Target: DprA-like DNA processing chain A from Herpetosiphon.

Target sequence: MQPETMDRVRVVIAGAVRWTDAGAIQRTLAEFPSTTIVFHGDSPGCDRLAGQVANAMGLTVVPMKKSRADALQYPGEAWKGLNARMLACGADYVLIFHPNIEASHGSKHLAEQAQAAAIPVQIITGTVPVESRSEA

Starting nanobody (VHH), numbered sequentially along the chain: QVQLQESGGGLVQPGGSLRLSCAASGSLLRLVLVGWYRQAPGKQRELVANIRISGSTNFADSVKGRFTISRDNAKNTVYLQMNSLKPEDTAVYYCTAEERGSTGPYWGQGTQVTVSS

Modelled complex:
């Protein structure tokens, strides 16, 4: 591996296929160095939105798709293989954008594996639109 | 802001060993990537080794097999064990760290390592 890529912070992003809040992704990624490498599973929703947001911010983006090998190794659960491969890239943070990860086998598994590997996990569940807060 | 203080540098003969320490003023658990760079006179600064919060390590090819790196979260210290030192390892060694939310990496002031007979 080239030295300049070995010294970059590496962030894995996952989340809901129906996630649409690009602002939440942008605000969260803004806390990371401009040299950060973002890995995602290239699924519709959060994954692809995160790739678009990260690219617009000038970050390096590495899309990773579920593979045939994942499906062979984990029949019916290829997301297990994908999650393992994303974490094996040397993840420093895992960011999950999902309103309820208990309803997602893939997001829940990623959070559990990251925690077992002592990798920080932040789960962003989304927010009610600003107008519904009504207070300062 | 986190302060990084290097120590353990000095003069050593070829083939000798040194252990560099990088003490952080705050918790290492907030520092996701801690590493060592070195710079010899007239040369570009280069990565030597780093260690991630997960414990995963990386090394420059020039030091693989001779250097090891570890972190002691209880002491907020990262160590670089340098064995089989060569004159080419002569440089100022800088500790660096990345923290979420900071505007850039932290850098120590450096510690001189001189490998000479």
């Amino acid at each position: 591996m080239q030295p300049e890529t070995m010294d970059r912070v590496r962030v894995v992003i996952a989340g809901a296929v129906r996630w649409t809040d690009a602002g939440a992704i942008q605000r969260t990624l803004a806390e990371f160095p401009s040299t950060t490498i973002v890995f995602h599973g290239d699924s519709p929703g959060c994954d692809r939105l995160a790739g678009q947001v990260a690219n617009a911010m000038g970050l390096t983006v590495v899309p990773m798709k579920k593979s045939r090998a994942d499906a062979l190794q984990y029949p019916g659960e290829a997301w297990k293989g994908l999650n393992a491969r994303m974490l094996a890239c040397g993840a420093d943070y895992v960011l999950i954008f999902h309103p309820n990860i208990e309803a997602s086998h893939g997001s829940k598994h990623l959070a559990e594996q990251a925690q077992a590997a002592a990798i920080p996990v932040q789960i962003i569940t989304g927010t009610v639109p600003v107008e519904s807060r009504s207070e300062a | 802001q986190v302060q990084l203080q290097e120590s353990g540098g000095g003069l050593v003969q070829p083939g000798g060993s040194l252990r560099l320490s990088c003490a952080a003023s705050g918790s290492l658990l907030r520092l996701v990537l801690v590493g060592w760079y070195r710079q010899a006179p007239g040369k570009q600064r280069e990565l030597v080794a780093n260690i991630r919060i997960s414990g995963s390590t990386n090394f420059a090819d020039s030091v693989k097999g001779r250097f090891t790196i570890s972190r002691d979260n209880a002491k907020n210290t990262v160590y670089l064990q340098m064995n089989s030192l060569k004159p080419e390892d002569t440089a100022v060694y800088y500790c660096t760290a990345e923290e979420r939310g900071s505007t850039g990496p932290y850098w120590g002031q450096g510690t001189q390592v001189t490998v000479s007979s």

All structures and binding effects described here were computed, and none was measured in an experiment.

## Round 1: R100→F

The binder's CDR3 residue R100 was mutated to phenylalanine. The arginine lay against target E31, F32 and Y93, forming a salt bridge with E31 and a hydrogen bond with Q122. The variant was predicted to bind far worse, leaving the starting design as the current lead. It could not be placed reliably on the target, perhaps because phenylalanine can make neither polar interaction.

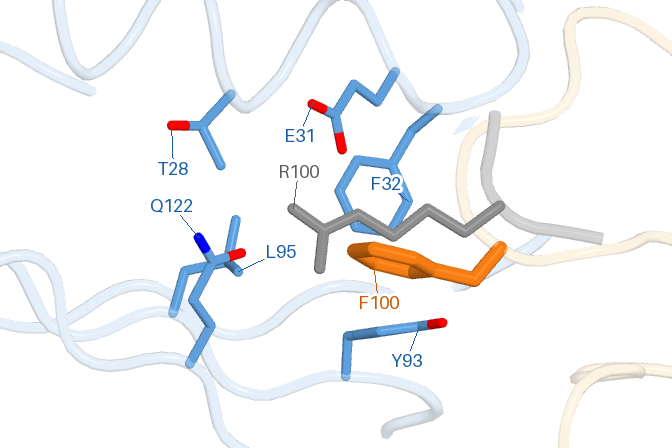
R100→F overlaid on the earlier pose, with the old side chain gray, the new one orange and target residues, including E31, F32, Y93 and Q122, blue. Dashes in these pictures mark polar contacts in a single prediction; the description keeps to bonds found in a majority of the models.

## Round 2: R52→Y

Tyrosine replaced R52 in CDR2. The arginine hydrogen-bonded to the target backbone at M6 and R8, formed a salt bridge with D92, and touched G90 and the like-charged R10. The modelled interface deteriorated sharply, and no dependable binding geometry emerged. A rigid, neutral ring probably could not serve both the backbone and the acidic side chain.

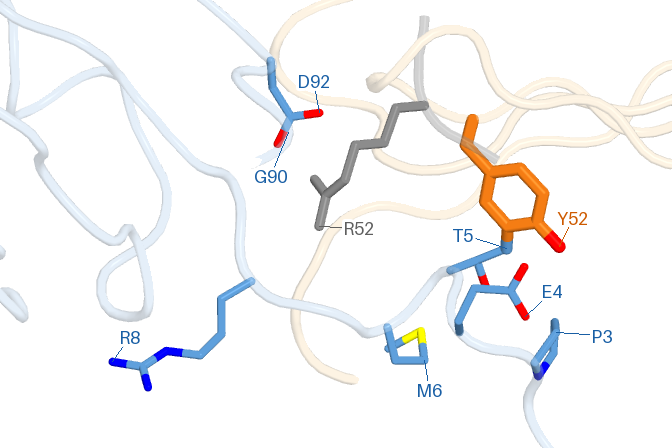
R52→Y near target M6, R8, G90 and D92.

## Round 3: R52→K and R100→K

Lysine replaced both binder R52 and R100, the salt-bridge partners of target D92 and E31, respectively. Predicted binding was much worse, with no well-defined complex. Positive charge alone thus seemed insufficient at one or both sites, possibly because lysine lacks arginine's flat head and its spread of hydrogen-bond donors.

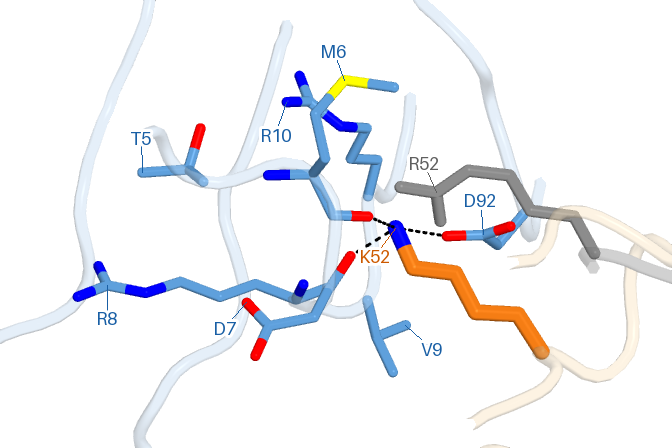
R52→K with target M6, R8, R10 and D92.

## Round 4: N58→R

N58 in CDR2, which rested against target M6, became arginine. This design was predicted to bind far worse than the current lead. R58 formed a salt bridge with target D7 but also approached the positively charged R10. Binder R52 lost its hydrogen bond to M6 and its contact with G90, and binder L47 separated from D7. Repulsion and the disturbed neighbours likely outweighed the new ion pair.

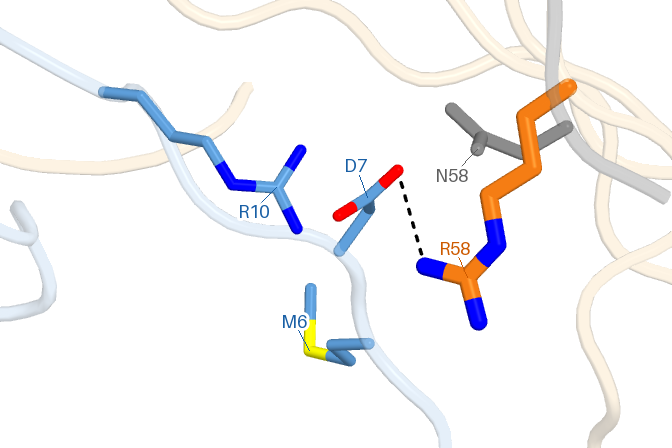
N58→R beside target M6, D7 and R10.

## Round 5: R52→H and R100→K

Binder R52, which held target D92 and the M6 and R8 backbone, became histidine, while R100, paired with target E31, became lysine. The modelled interface deteriorated greatly, leaving the binder's placement uncertain. Histidine is shorter than arginine and mostly neutral, which may have contributed, although the two mutations could not be separated.

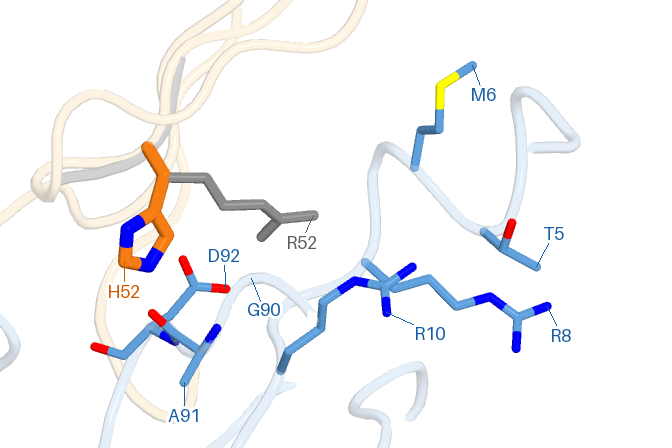
R52→H overlaid on the earlier pose, with target M6, R8, R10 and D92.

## Round 6: F59→W and G101→L

F59 in CDR2, which only grazed target M6, was changed to tryptophan. G101 in CDR3, joined to target E31 by a hydrogen bond between backbones, was changed to leucine. The pair was predicted to bind worse. W59 stayed marginal, and L101 kept the hydrogen bond while adding packing against E31. Binder L47 lost contact with target D7, but these small changes did not clearly explain the result.

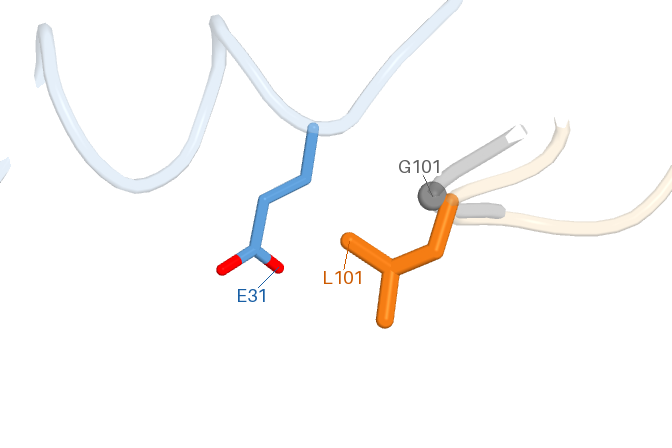
G101→L next to target E31.

## Round 7: R52→K

Lysine was introduced alone at binder R52, the link to target D92 and the M6 and R8 backbone. The modelled interface deteriorated, so the starting design remained the current lead.

K52 kept the salt bridge and backbone hydrogen bonds but no longer touched target R10 or G90. Binder Y37 lost its hydrogen bond to target D7, and L33 its contact with the same residue. Binder V32 shifted from target Y93 to P33, while binder I53 reached Y93 and S54 gained a hydrogen bond to D92. Lysine appeared to be a partial substitute that seated the binder less well. The larger loss in round 3 suggested that R100→K had added a cost of its own.

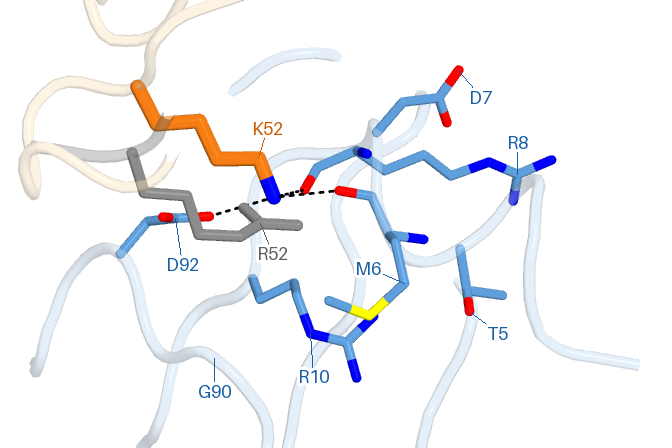
R52→K among target M6, D7, R8, G90 and D92.

## Round 8: N58→F

Phenylalanine replaced binder N58, whose contact was with target M6. The variant was predicted to bind better and became the current lead. F58 lay against the same methionine, and contacts elsewhere were unchanged. A nonpolar ring probably suited that hydrophobic side chain better than a polar amide, which is costly to remove from water.

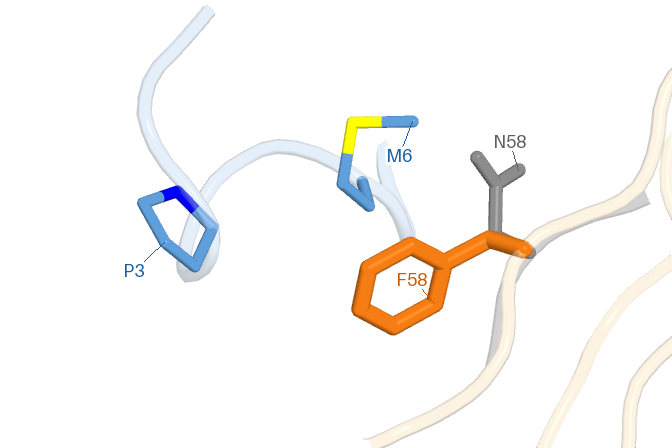
N58→F with target P3 and M6.

## Round 9: L33→V and F58→M

L33 in CDR1, which contacted target D7 and R8, was shortened to valine, and binder F58, against target M6, became methionine. The modelled interface improved, and both mutations were carried forward in the current lead.

M58 maintained the M6 contact, whereas V33 only brushed target V9 and D92. Binder I53 gained contact with D92, and R52 stopped packing against target G90 and R10, though it stayed near the latter's charge. A flexible methionine may have fitted M6 well, or the smaller valine may have let CDR2 settle. Neither mutation was tested alone.

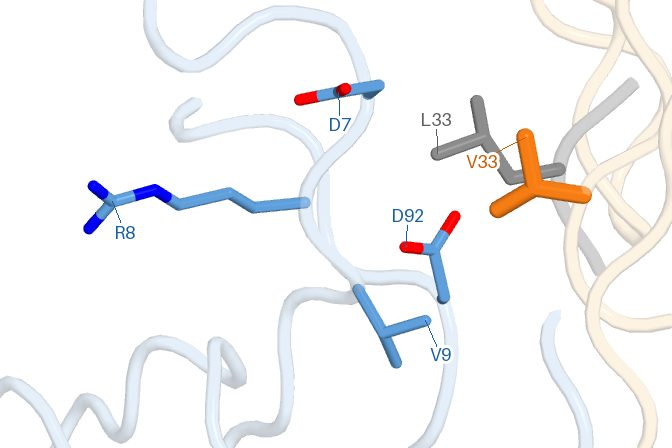
L33→V near target D7, R8, V9 and D92.

## Round 10: R52→L and G101→N

Binder R52, still bonded to target M6, R8 and D92, became leucine, and G101, the backbone partner of target E31, became asparagine. Predicted binding was far worse than for the current lead, and no reliable complex was obtained. Leucine's side chain can form none of the arginine's polar bonds, a plausible cause, though N101 may also have contributed.

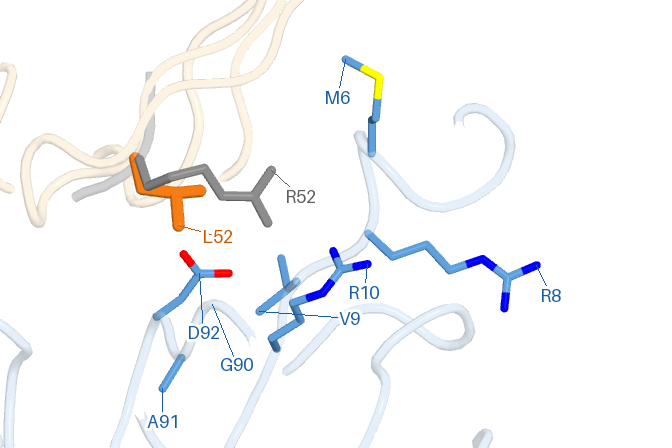
R52→L overlaid on the earlier pose, with target M6, R8, R10 and D92.

## Round 11: R100→L

Leucine replaced binder R100, which combined packing against target F32 and Y93 with polar bonds to E31 and Q122. A large deterioration of the modelled interface followed. L100 still touched both aromatic residues but made neither polar bond, and binder I53 lost contact with target D92. Hydrophobic packing alone was apparently not enough here.

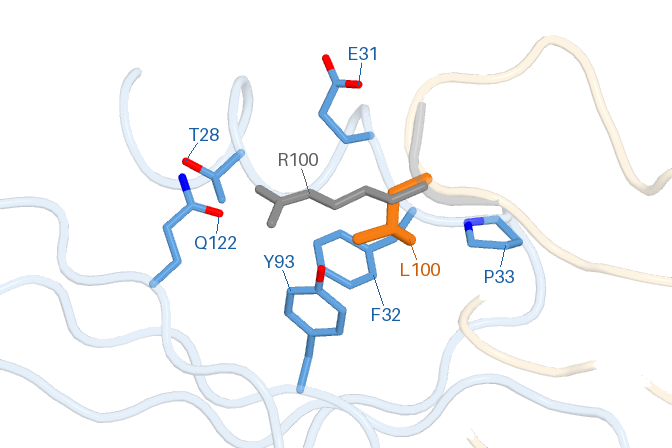
R100→L with target E31, F32, Y93 and Q122.

## Round 12: I53→M

I53 in CDR2, which sat against target D92 and P120, was mutated to methionine. The design was predicted to bind much worse. M53 made no consistent contact with the target, and binder L47 and S54 lost their contacts with target D7 and I119, respectively. The compact, branched isoleucine may have steadied this edge of the interface in a way that a flexible chain could not.

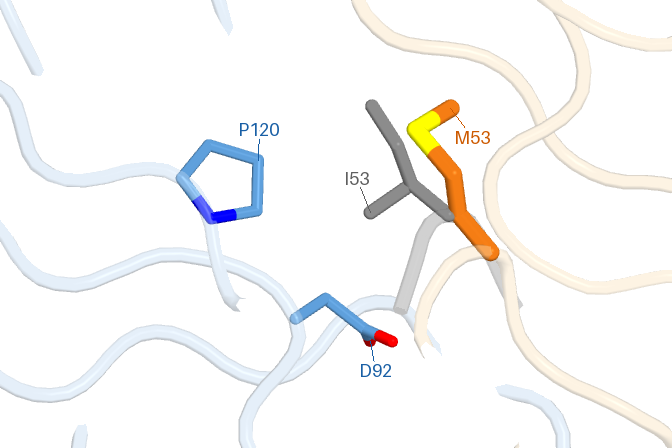
I53→M beside target D92 and P120.

## Round 13: V33→S and G101→A

Serine replaced binder V33, which lightly touched target V9 and D92, and alanine replaced G101, whose backbone bonded to target E31. The modelled interface deteriorated severely, with no settled binding orientation. Position 33 may need a nonpolar side chain, or position 101 may need glycine's backbone freedom, but the result could not distinguish these explanations.

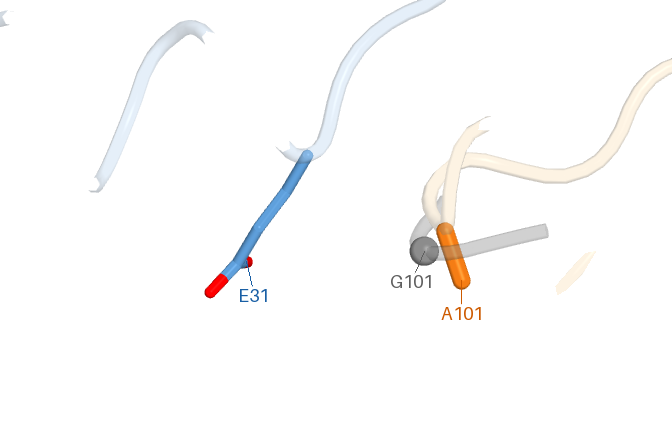
G101→A next to target E31.

## Round 14: R100→F

Phenylalanine was tried again at binder R100, now alongside V33 and M58. The arginine still engaged target E31, F32, Y93 and Q122. As in round 1, the variant was predicted to bind far worse and lacked a trustworthy placement. The gains elsewhere had apparently not reduced the need for this residue's polar bonds.

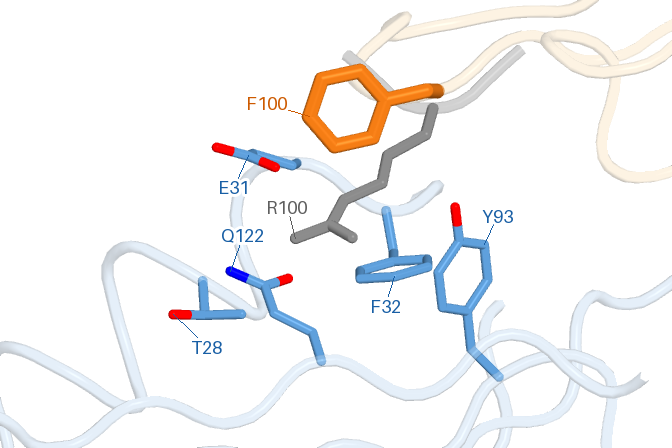
R100→F overlaid on the earlier pose, with target E31, F32, Y93 and Q122.

## Round 15: S54→Y and R100→Y

Tyrosines replaced S54 in CDR2, which touched target I119, and R100 in CDR3, which bonded to target E31 and Q122. Predicted binding worsened greatly, and the complex was too uncertain to assign contacts. Removal of the charge facing E31 was a likely contributor, and the effect of added bulk at position 54 remained unresolved.

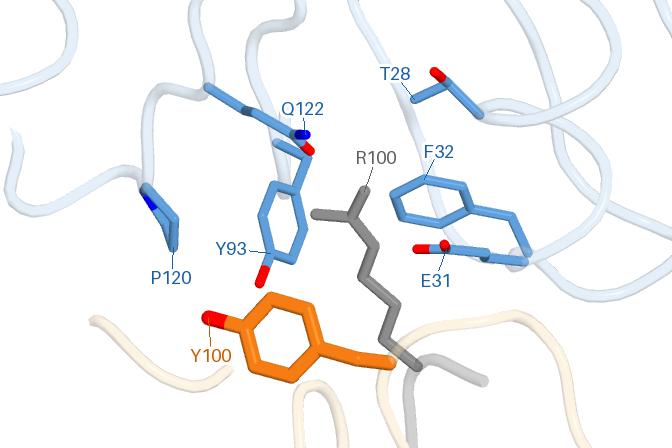
R100→Y overlaid on the earlier pose, with target E31, F32, Y93 and Q122.

## Round 16: R52→G

Binder R52 was reduced to glycine, removing the side chain that spanned target D92 and the M6 and R8 backbone. The modelled interface deteriorated sharply, and no clear bound arrangement remained. Together with the tyrosine and lysine variants, this suggested that the site needed a long, positively charged hydrogen-bond donor, preferably arginine.

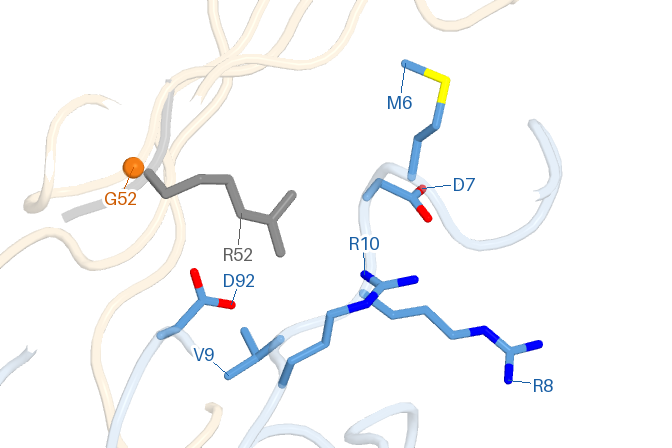
R52→G overlaid on the earlier pose, with target M6, R8, R10 and D92.

## Round 17: I53→F and G101→R

Binder I53, against target D92 and P120, became phenylalanine, and G101, bonded to the backbone of target E31, became arginine. The combination was predicted to bind far worse. F53 kept only the P120 contact, and R101 exchanged the backbone hydrogen bond for a salt bridge with E31. As in round 12, binder L47 and S54 parted from target D7 and I119, suggesting a shift that the added ion pair did not offset.

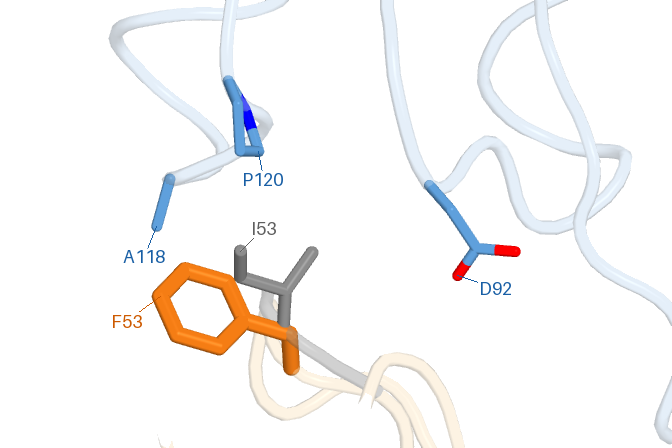
I53→F near target D92, A118 and P120.

## Round 18: S54→L and M58→Q

Leucine replaced binder S54, adjacent to target I119, and glutamine replaced M58, which lay against target M6. The modelled interface deteriorated greatly, and the current lead was retained. The variant had no dependable position on the target. Returning a polar amide to the M6 contact, crowding I119, or both could have been responsible.

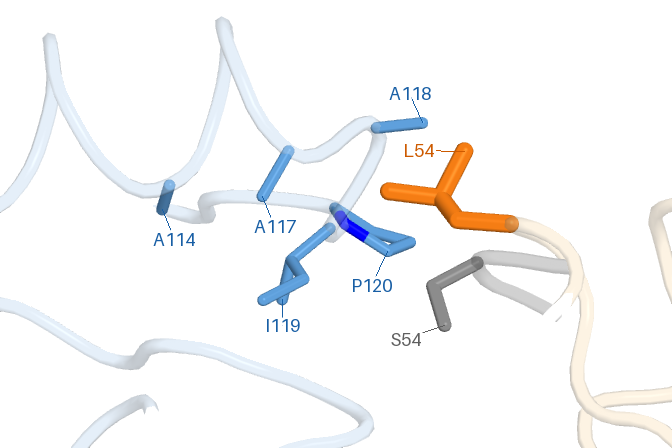
S54→L overlaid on the earlier pose, with target A117, A118, I119 and P120.

## The best design and what the target favors

The round 9 design, which differed from the start by L33→V and N58→M, was the best overall. It was predicted to bind far better than the starting nanobody, and its interface was modelled with confidence.

Final sequence: QVQLQESGGGLVQPGGSLRLSCAASGSLLRLVVVGWYRQAPGKQRELVANIRISGSTMFADSVKGRFTISRDNAKNTVYLQMNSLKPEDTAVYYCTAEERGSTGPYWGQGTQVTVSS

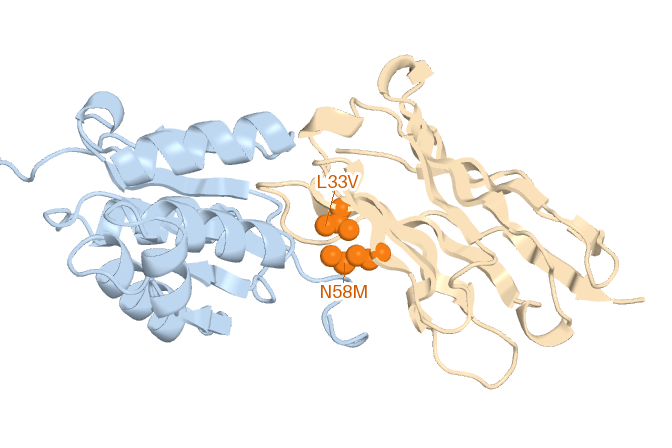
The whole final complex, with the target pale blue, the binder pale orange and the side chains changed by L33→V and N58→M as orange spheres.

The predictions favored a binder anchored by two arginines. R52 joined target D92 to the backbone of M6 and R8, while R100 lay against target F32 and Y93 and bonded to E31 and Q122. Every design that replaced either was predicted to bind worse, even when lysine preserved the charge. Binder V32, Y37, L47 and N50 added contacts around target M6, D7, V9, D92 and Y93, but were never varied.

The predicted gains came from a hydrophobic residue at binder position 58, facing target M6: first phenylalanine, then methionine combined with valine at position 33. The predictions also favored keeping the branched I53 against target D92 and P120. Small residues were retained at S54, beside target I119, and G101, along the backbone of target E31, although the evidence for both came only from paired mutations.

The predictions argued against exchanging either arginine for an uncharged side chain, placing more positive charge near target R10, or adding a salt bridge at the expense of existing backbone hydrogen bonds.